The target is a DUF1877 domain-containing protein from Bacteroidota, or possibly one domain of it: MGMVGNYLRVSKSDLEEYLADSSKLEDRVYNEETDSDDNLVYIDKSWEGIFFLLTGTGIGNSVKATAPLRWILIAPQEIDPDQDLGYGPACYTSIEQTKEIHNALNKITLDELKNRYNSEAMMELSVYPEIWNDLDALEYLLDNYIVLKEFYEKAALENQAVIIFLN

The starting binder is a nanobody of 116 residues: EVKLVESGGGLVQPGGSLRLSCAASGSLRSLLFVGWYRQTPGKQRDLVADIWGNDNTNYGDSVKGRFTISRDNTKNTVYLQMNSLKPEDTAVYYCYGLTRVGEIYWGQGTQVTVSS

Computed backbone of the complex, before any changes:
Amino acid sequence: MGMVGNYLRVSKSDLEEYLADSSKLEDRVYNEETDSDDNLVYIDKSWEGIFFLLTGTGIGNSVKATAPLRWILIAPQEIDPDQDLGYGPACYTSIEQTKEIHNALNKITLDELKNRYNSEAMMELSVYPEIWNDLDALEYLLDNYIVLKEFYEKAALENQAVIIFLN
Amino acid sequence: EVKLVESGGGLVQPGGSLRLSCAASGSLRSLLFVGWYRQTPGKQRDLVADIWGNDNTNYGDSVKGRFTISRDNTKNTVYLQMNSLKPEDTAVYYCYGLTRVGEIYWGQGTQVTVSS
């Protein structure tokens, strides 16, 4: 029923390995030890809500979203366009693009994100999963945003690329 | 590269039904979702319906309960079943697809006219 946002930070060498053989990415993210992988974080169903807070639009109008913040969900390159990791292929950001995302996130305060929340607009745009009239929806978004922001900080500091997929 | 071609448009009386097809020349599995937008003269394109890889669907408020989107992966085709048509459903209907990297593919459009 639900679509979960998955973010994986990887070394350049691991990225190159997955580009050469995407089955190794599948093995990495679908194994019994996934819960202990500190490089893989989940932001649950919050991915389009966070995208809206950061860019002002939903995924269906993602052409209106500008880089680098657009790349937190719609990154400019794919691992393997024929690989389905659940709800389509994975996309990724390079080490440099990941640093651009980190720098952009640092320019936005939590108060600014709170001010961008607009339940009426988000329901009208059918922003997944359409919970934006619920009392706890903003807190839910911000809690997951903090996880994602910290994830990008670690990826940037460790010179890592980021692979993004929905499952 | 995916090419999307719509068919099934035409003239229909109010209360009637019509089925639109969107045939893809590439694999539908490479798209994050496929759907339908419609445009009346002088207005922006409005979402009608879309369908995701897990068959999750979304509908515009004005068509909920009357329209059904579905997919046949063996034919690389997405369908829009339109029931209980109203004059305000008159528009050019565009098939639309979005890749994981944000590439957008539009069909050429098919005219649907609901005569009053």

Residues are numbered sequentially along each chain, with no antibody numbering scheme. Every structure and every effect on binding described here is predicted by computation, not measured.

The site consists mostly of target loops, with contributions from helices and strands. In the starting design, which is the first lead, the binder's CDR2 places Trp52 against target Met3, Trp47 and Ile59, and Asn54 against target Tyr87. In CDR3, Arg100 lies on target Glu78, Pro89 and Cys91, with Val101 along target Pro76 to Glu78. Binder Tyr96 hydrogen-bonds to the backbone of target Gly60, and Ile104 rests on target Val63.

## Trial 1: three loops

Changing Arg29 to Met, Asn54 to His and Val101 to Pro is predicted to weaken binding greatly. In the current lead, Arg29 in CDR1 grazes target Pro89, Asn54 hydrogen-bonds to target Tyr87, and Val101 fits along target Pro76 to Glu78. The variant has no reliable placement, so its contacts are unknown. Proline may distort CDR3, but any of the changes could be responsible.

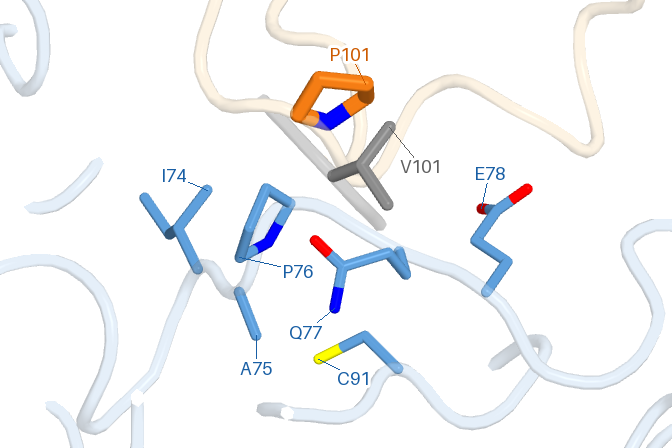
Val101 to Pro is shown by target Pro76, Gln77 and Glu78, with the old side chain gray, the new one orange and target residues blue. The close-ups each come from a single predicted structure, whose polar contacts are dashed; the discussion ignores those that don't recur across predictions.

## Trial 2: positions 52 and 101

With Trp52 to Ile and Val101 to Phe, the design is predicted to bind worse. The pair shrinks the side chain facing target Met3, Trp47 and Ile59 and enlarges the one facing target Pro76 to Glu78. No dependable model of the complex emerges, and the two effects cannot be separated.

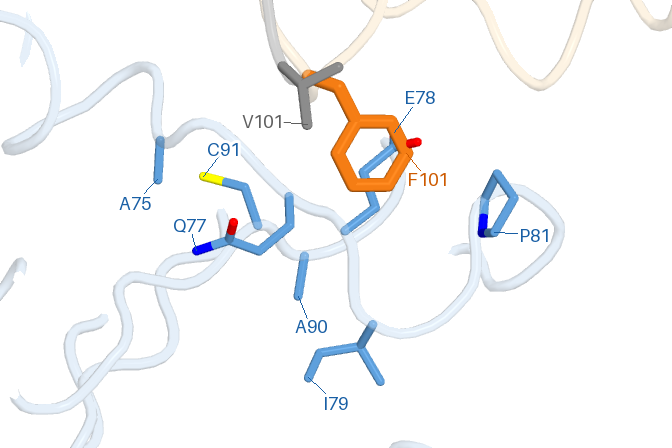
Val101 to Phe appears near target Gln77 and Glu78, with the variant laid onto the earlier design's pose.

## Trial 3: position 104

Ile104 to Val leaves predicted binding about the same, and the current lead stays. Valine, one carbon shorter, only brushes target Val63 where isoleucine rests against it. This CDR3 contact seems to contribute little.

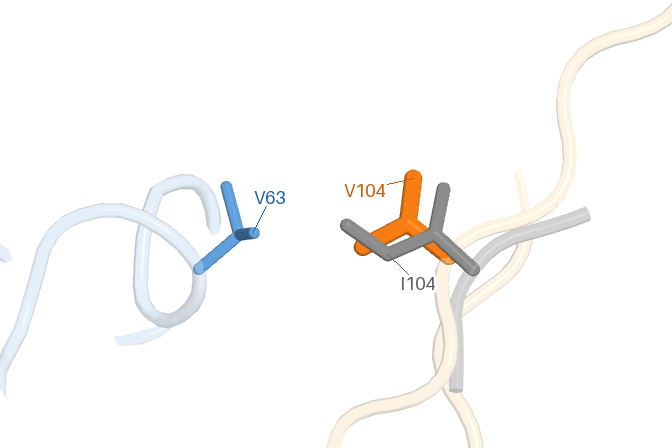
Ile104 to Val is shown beside target Val63.

## Trial 4: positions 56 and 100

For Asn56 to Asp with Arg100 to Tyr, the predicted effect is strongly negative. Asn56 in CDR2 is only marginally in touch with target Met3 and Tyr128, whereas Arg100 hydrogen-bonds to the backbone of target Leu73 and Pro89. Losing those bonds may matter, as may the added negative charge, but the variant's placement is too uncertain to tell.

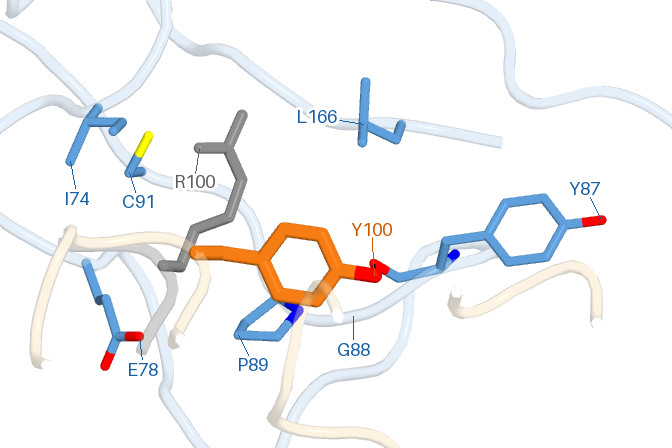
Arg100 to Tyr is shown among target Glu78, Pro89, Cys91 and Leu166.

## Trial 5: position 98

Leu98 to Ile has essentially no predicted effect and is not kept. Both side chains sit in CDR3 at the fringe of target Ile59 and Ser62. They share size and hydrophobicity, and such loose contact probably cannot distinguish their branching.

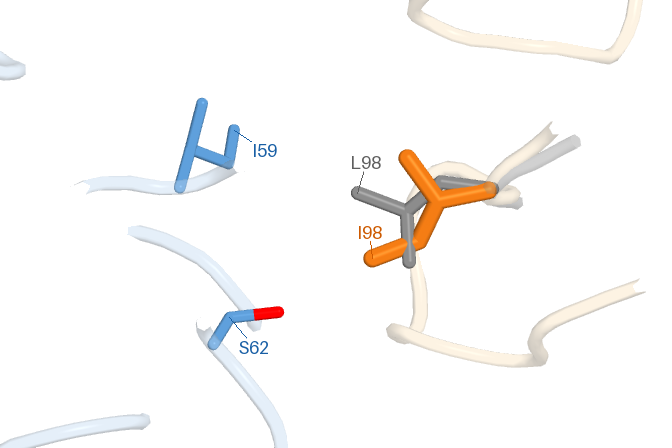
Leu98 to Ile is shown near target Ile59 and Ser62.

## Trial 6: position 100

Arg100 to Leu is predicted to weaken binding. Leucine lies against target Leu73 and Cys91, and its backbone hydrogen-bonds to that of target Ala75. Binder Asn54 also gains a bond to the backbone of target Met1. These gains apparently fail to replace arginine's hydrogen bonds and its reach across target Glu78 and Pro89, so hydrophobicity alone seems insufficient here.

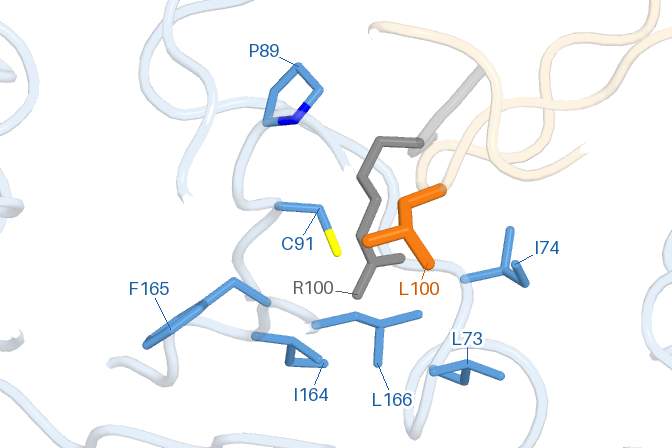
Arg100 to Leu is shown with target Leu73, Pro89 and Cys91.

## Trial 7: position 98

The design carrying Leu98 to Trp is predicted to bind worse. Tryptophan presses against target Gly60 and Ser62, where leucine only skims Ile59 and Ser62. The closer contact does not itself explain the loss, though a large rigid ring may be awkward in a place that accepts leucine and isoleucine equally.

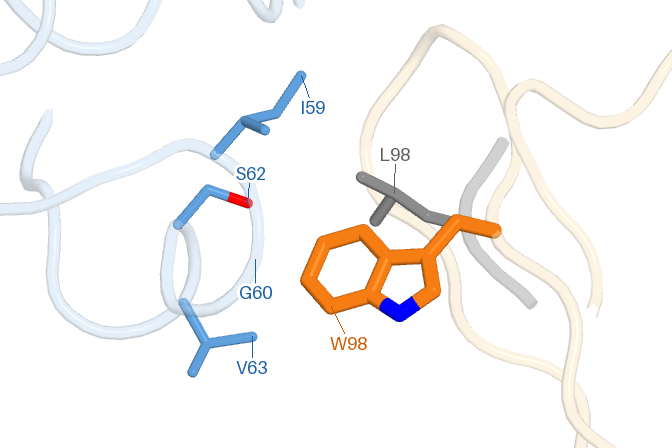
Leu98 to Trp is shown beside target Ile59, Gly60 and Ser62.

## Trial 8: position 52

Trp52 to Leu is predicted to strengthen binding greatly, and the variant becomes the current lead. Leucine keeps the contact with target Met3 and exchanges target Trp47 and Ile59 for Tyr128. Elsewhere in the binder, Phe33 settles on target Ile59, Asn54 bonds to the backbone of target Met1, and Asn58 meets target Ser126, while Arg100 leaves target Glu78.

Such widespread adjustment suggests that the smaller side chain lets the binder seat more comfortably. Isoleucine here belongs to a pair predicted to bind worse in trial 2, so either leucine's shape matters or Phe101 masks a benefit there.

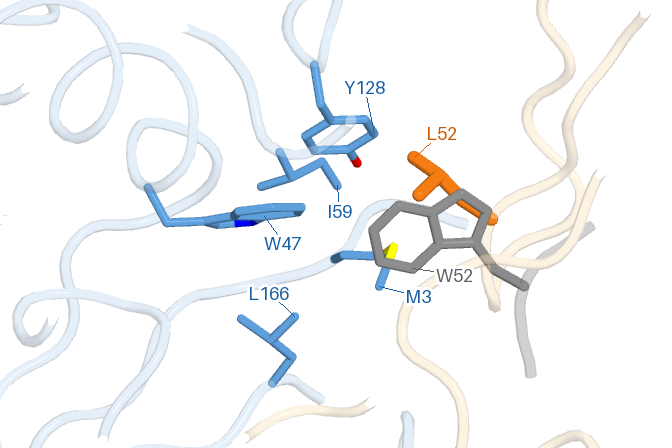
Trp52 to Leu is shown among target Met3, Trp47, Ile59 and Tyr128.

## Trial 9: position 30

The predicted effect of Ser30 to Ala is neutral, so serine remains. Either small CDR1 residue makes only glancing contact with target Pro81 and Pro89, which suggests the hydroxyl does little. Binder Val101 adds a contact with target Ala75, to no evident benefit.

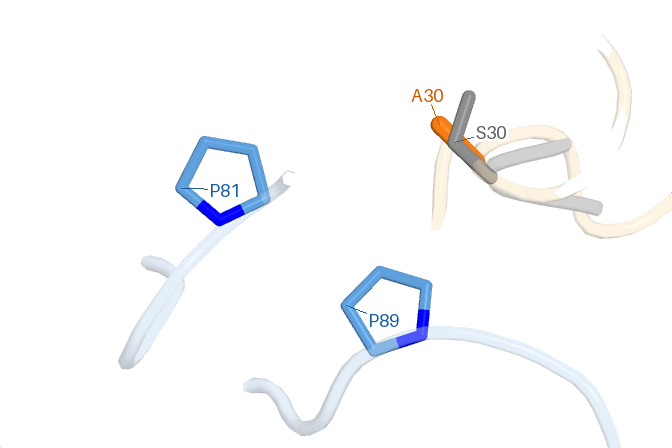
Ser30 to Ala is shown near target Pro81 and Pro89.

## Trial 10: positions 53, 100 and 101

Together, Gly53 to Phe, Arg100 to Leu and Val101 to Tyr are predicted to weaken binding sharply. Rings replace a CDR2 glycine near target Met3 and Tyr87 and the compact valine along target Pro76 to Glu78, and arginine's bond to the target Leu73 backbone is given up. The variant cannot be placed with confidence. Crowding is plausible, although Leu100 is already unfavorable alone in trial 6.

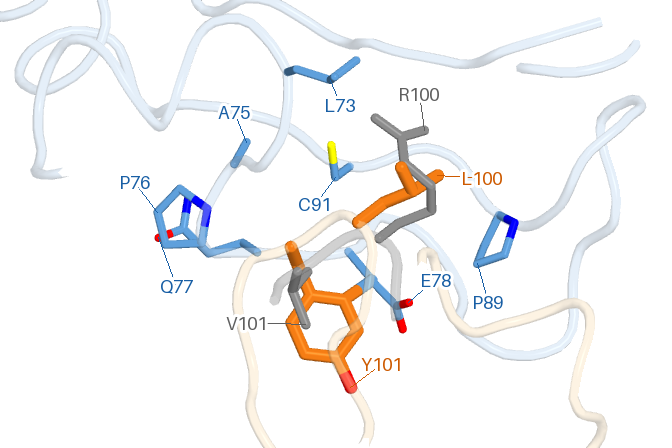
Val101 to Tyr and Arg100 to Leu are shown by target Leu73, Pro76 to Glu78, and Pro89.

## Trial 11: position 29

Arg29 to Lys is predicted to bind about as well as the current lead, which is retained. In that lead, Arg29 forms a salt bridge with target Asp84 and a hydrogen bond to the backbone of target Gly86. Lysine preserves the charge and the bridge but loses the backbone bond, which therefore appears dispensable.

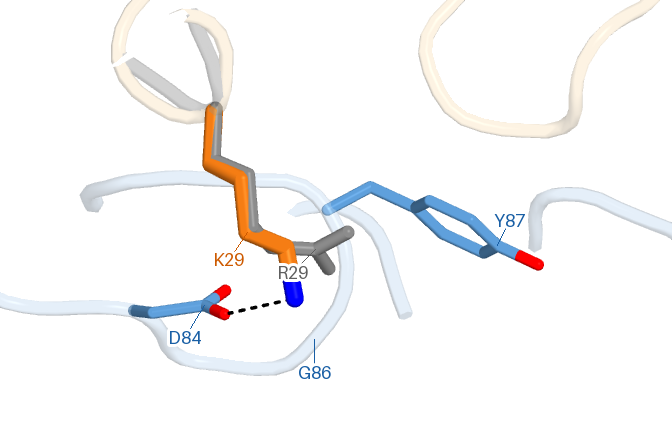
Arg29 to Lys is shown with target Asp84 and Gly86.

## Trial 12: positions 54 and 100

Asn54 to Asp with Arg100 to Phe has a positive predicted effect, and both changes enter the current lead. Aspartate stays against target Met3 and Tyr87 and trades the bond to the Met1 backbone for one to target Tyr128, whose hydroxyl is a natural partner for a carboxylate.

Phenylalanine gives up target Leu73 and Cys91 and lies on target Gly88, Pro89 and Leu166. A flat ring suits glycine and proline surfaces, perhaps offering what leucine cannot. Neither change is tested alone, so the credit belongs to the pair.

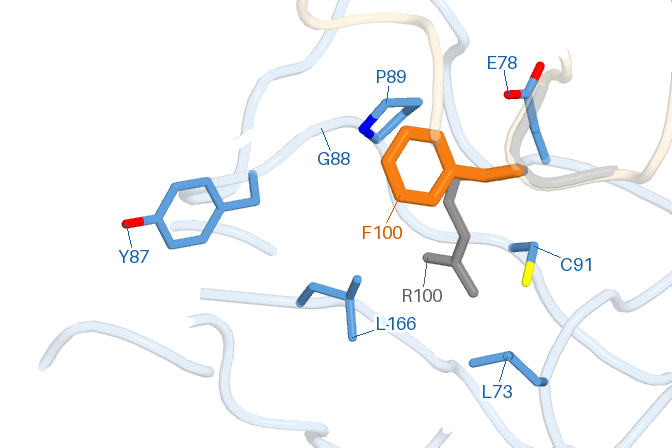
Arg100 to Phe is shown with target Gly88, Pro89, Cys91 and Leu166.

## Trial 13: position 55

Asp55 to Gly makes no appreciable difference to predicted binding and is not carried forward. Neither residue at this CDR2 position has a lasting contact with the target, which probably explains why the charge can go unmissed.

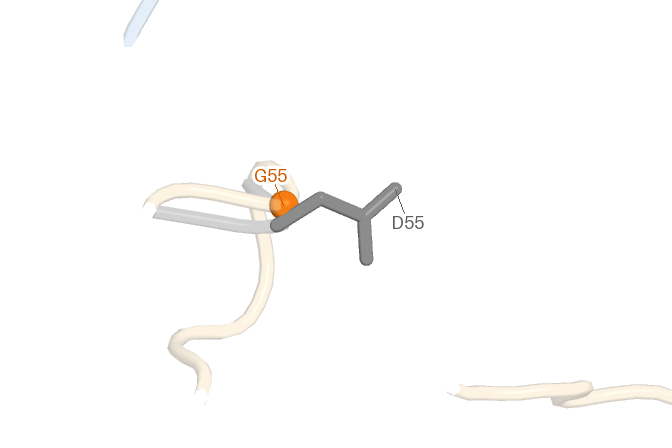
Asp55 to Gly is shown, with no target residue near enough to draw.

## Trial 14: positions 29, 30 and 33

Arg29 to Ser, Ser30 to Arg and Phe33 to Leu are together predicted to strengthen binding, giving a new current lead. Position 29 loses its salt bridge with target Asp84 and its bond to target Gly86, while Arg30 lies along target Pro81 and forms a salt bridge with Asp82. CDR1 thus still presents a positive charge to this acidic loop, from the neighboring position.

Leu33 only just reaches target Gly60, whereas phenylalanine covers both Ile59 and Gly60. The gain could come from a better placed arginine, from reduced bulk, or from both.

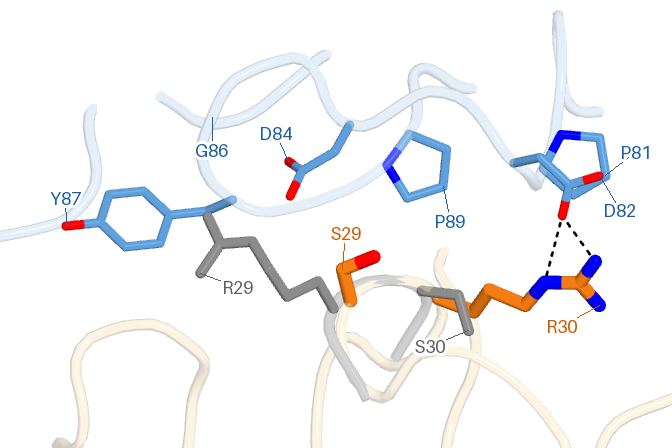
Arg29 to Ser and Ser30 to Arg are shown beside target Pro81, Asp82 and Asp84.

## Trial 15: positions 54 and 58

Asp54 to Leu combined with Asn58 to Asp is predicted to bind worse. Leucine retains only target Tyr87, losing Met3 and the hydrogen bond to Tyr128. Asp58 in CDR2 bonds to target Ser126 just as asparagine does. The lost contacts point toward position 54, although the new charge at 58 may contribute.

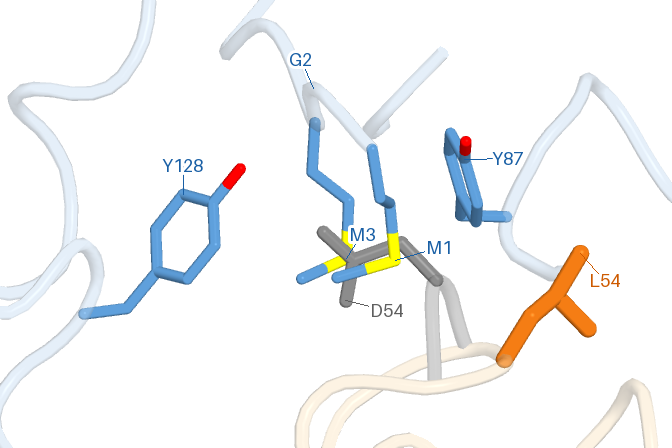
Asp54 to Leu is shown with target Met3, Tyr87 and Tyr128.

## Trial 16: positions 54 and 102

The predicted effect of Asp54 to Pro with Gly102 to Asp is large and negative. Proline keeps target Met3 and Tyr87 but loses Tyr128. In CDR3, Asp102 forms a salt bridge with target Arg70 and rests on Ile74, both scarcely reached by glycine, and binder Leu52 gains target Trp47. These additions may be outweighed by the lost hydrogen bond or by strain, since both changes restrict the backbone of a loop.

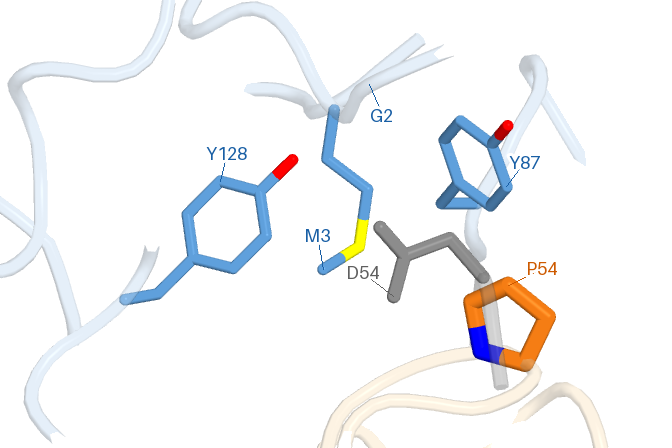
Asp54 to Pro is shown near target Met3, Tyr87 and Tyr128.

## Trial 17: positions 100 and 102

Phe100 to Tyr and Gly102 to Ser are jointly predicted to weaken binding. Tyrosine keeps the ring contacts with target Gly88, Pro89 and Leu166 and bonds to the backbone of target Tyr87. Serine bonds to target Ser62, while binder Leu98 loses target Ile59. The new hydrogen bonds may not repay the cost of removing water from two hydroxyls, or CDR3 may need glycine's flexibility.

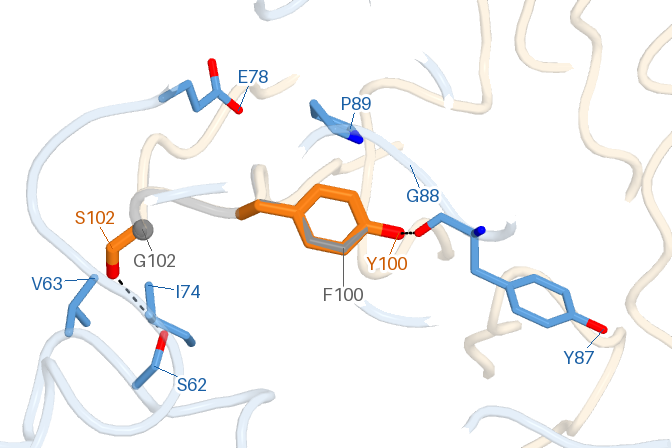
Phe100 to Tyr and Gly102 to Ser are shown with target Ser62, Tyr87, Gly88 and Pro89.

## What the target asks of a binder

The best design overall comes from trial 14 and carries Ser29, Arg30, Leu33, Leu52, Asp54 and Phe100. Its interface is modelled with confidence, and it is predicted to bind far better than the start.

Its sequence is: EVKLVESGGGLVQPGGSLRLSCAASGSLSRLLLVGWYRQTPGKQRDLVADILGDDNTNYGDSVKGRFTISRDNTKNTVYLQMNSLKPEDTAVYYCYGLTFVGEIYWGQGTQVTVSS

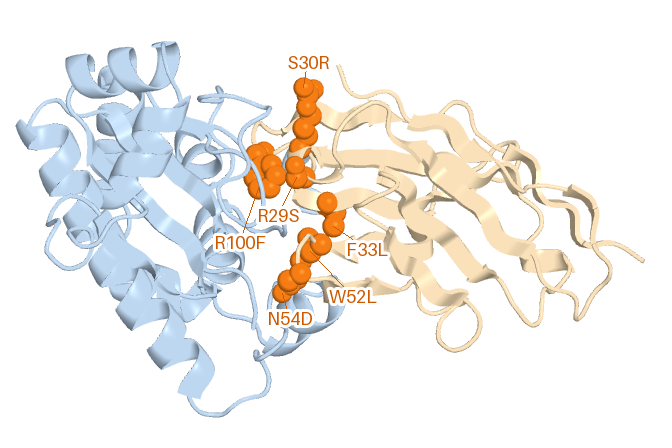
The final complex is shown with the target pale blue, the binder pale orange and the side chains that differ from the start as orange spheres.

In CDR2, the predictions most clearly favor leucine over tryptophan at position 52, against target Met3 and Tyr128. They also favor a small hydrogen-bond acceptor at 54, with Asp54 bonding to that tyrosine while Asn56 rests on it and Asn58 bonds to target Ser126.

In CDR3, they favor Phe100 on target Gly88, Pro89 and Leu166, compact Val101 along target Ala75 to Glu78, and glycine at 102. A medium aliphatic residue suits position 98, which joins binder Leu32 on target Ile59. In CDR1, they favor Arg30 reaching target Asp82. The preferences at 30, 54 and 100 to 102 rest largely on combined changes and are less certain.

The predictions argue against tryptophan at 98 and leucine at 100 and, more tentatively, against proline at 54 or 101 and rings at 53 or 101. Binder framework residue Asp61 remains near the like charge of target Glu124, a possible repulsion that no trial tests. Throughout, the predictions appear to reward side chains that fit their surroundings, and an added hydrogen bond or salt bridge is no assurance of a gain.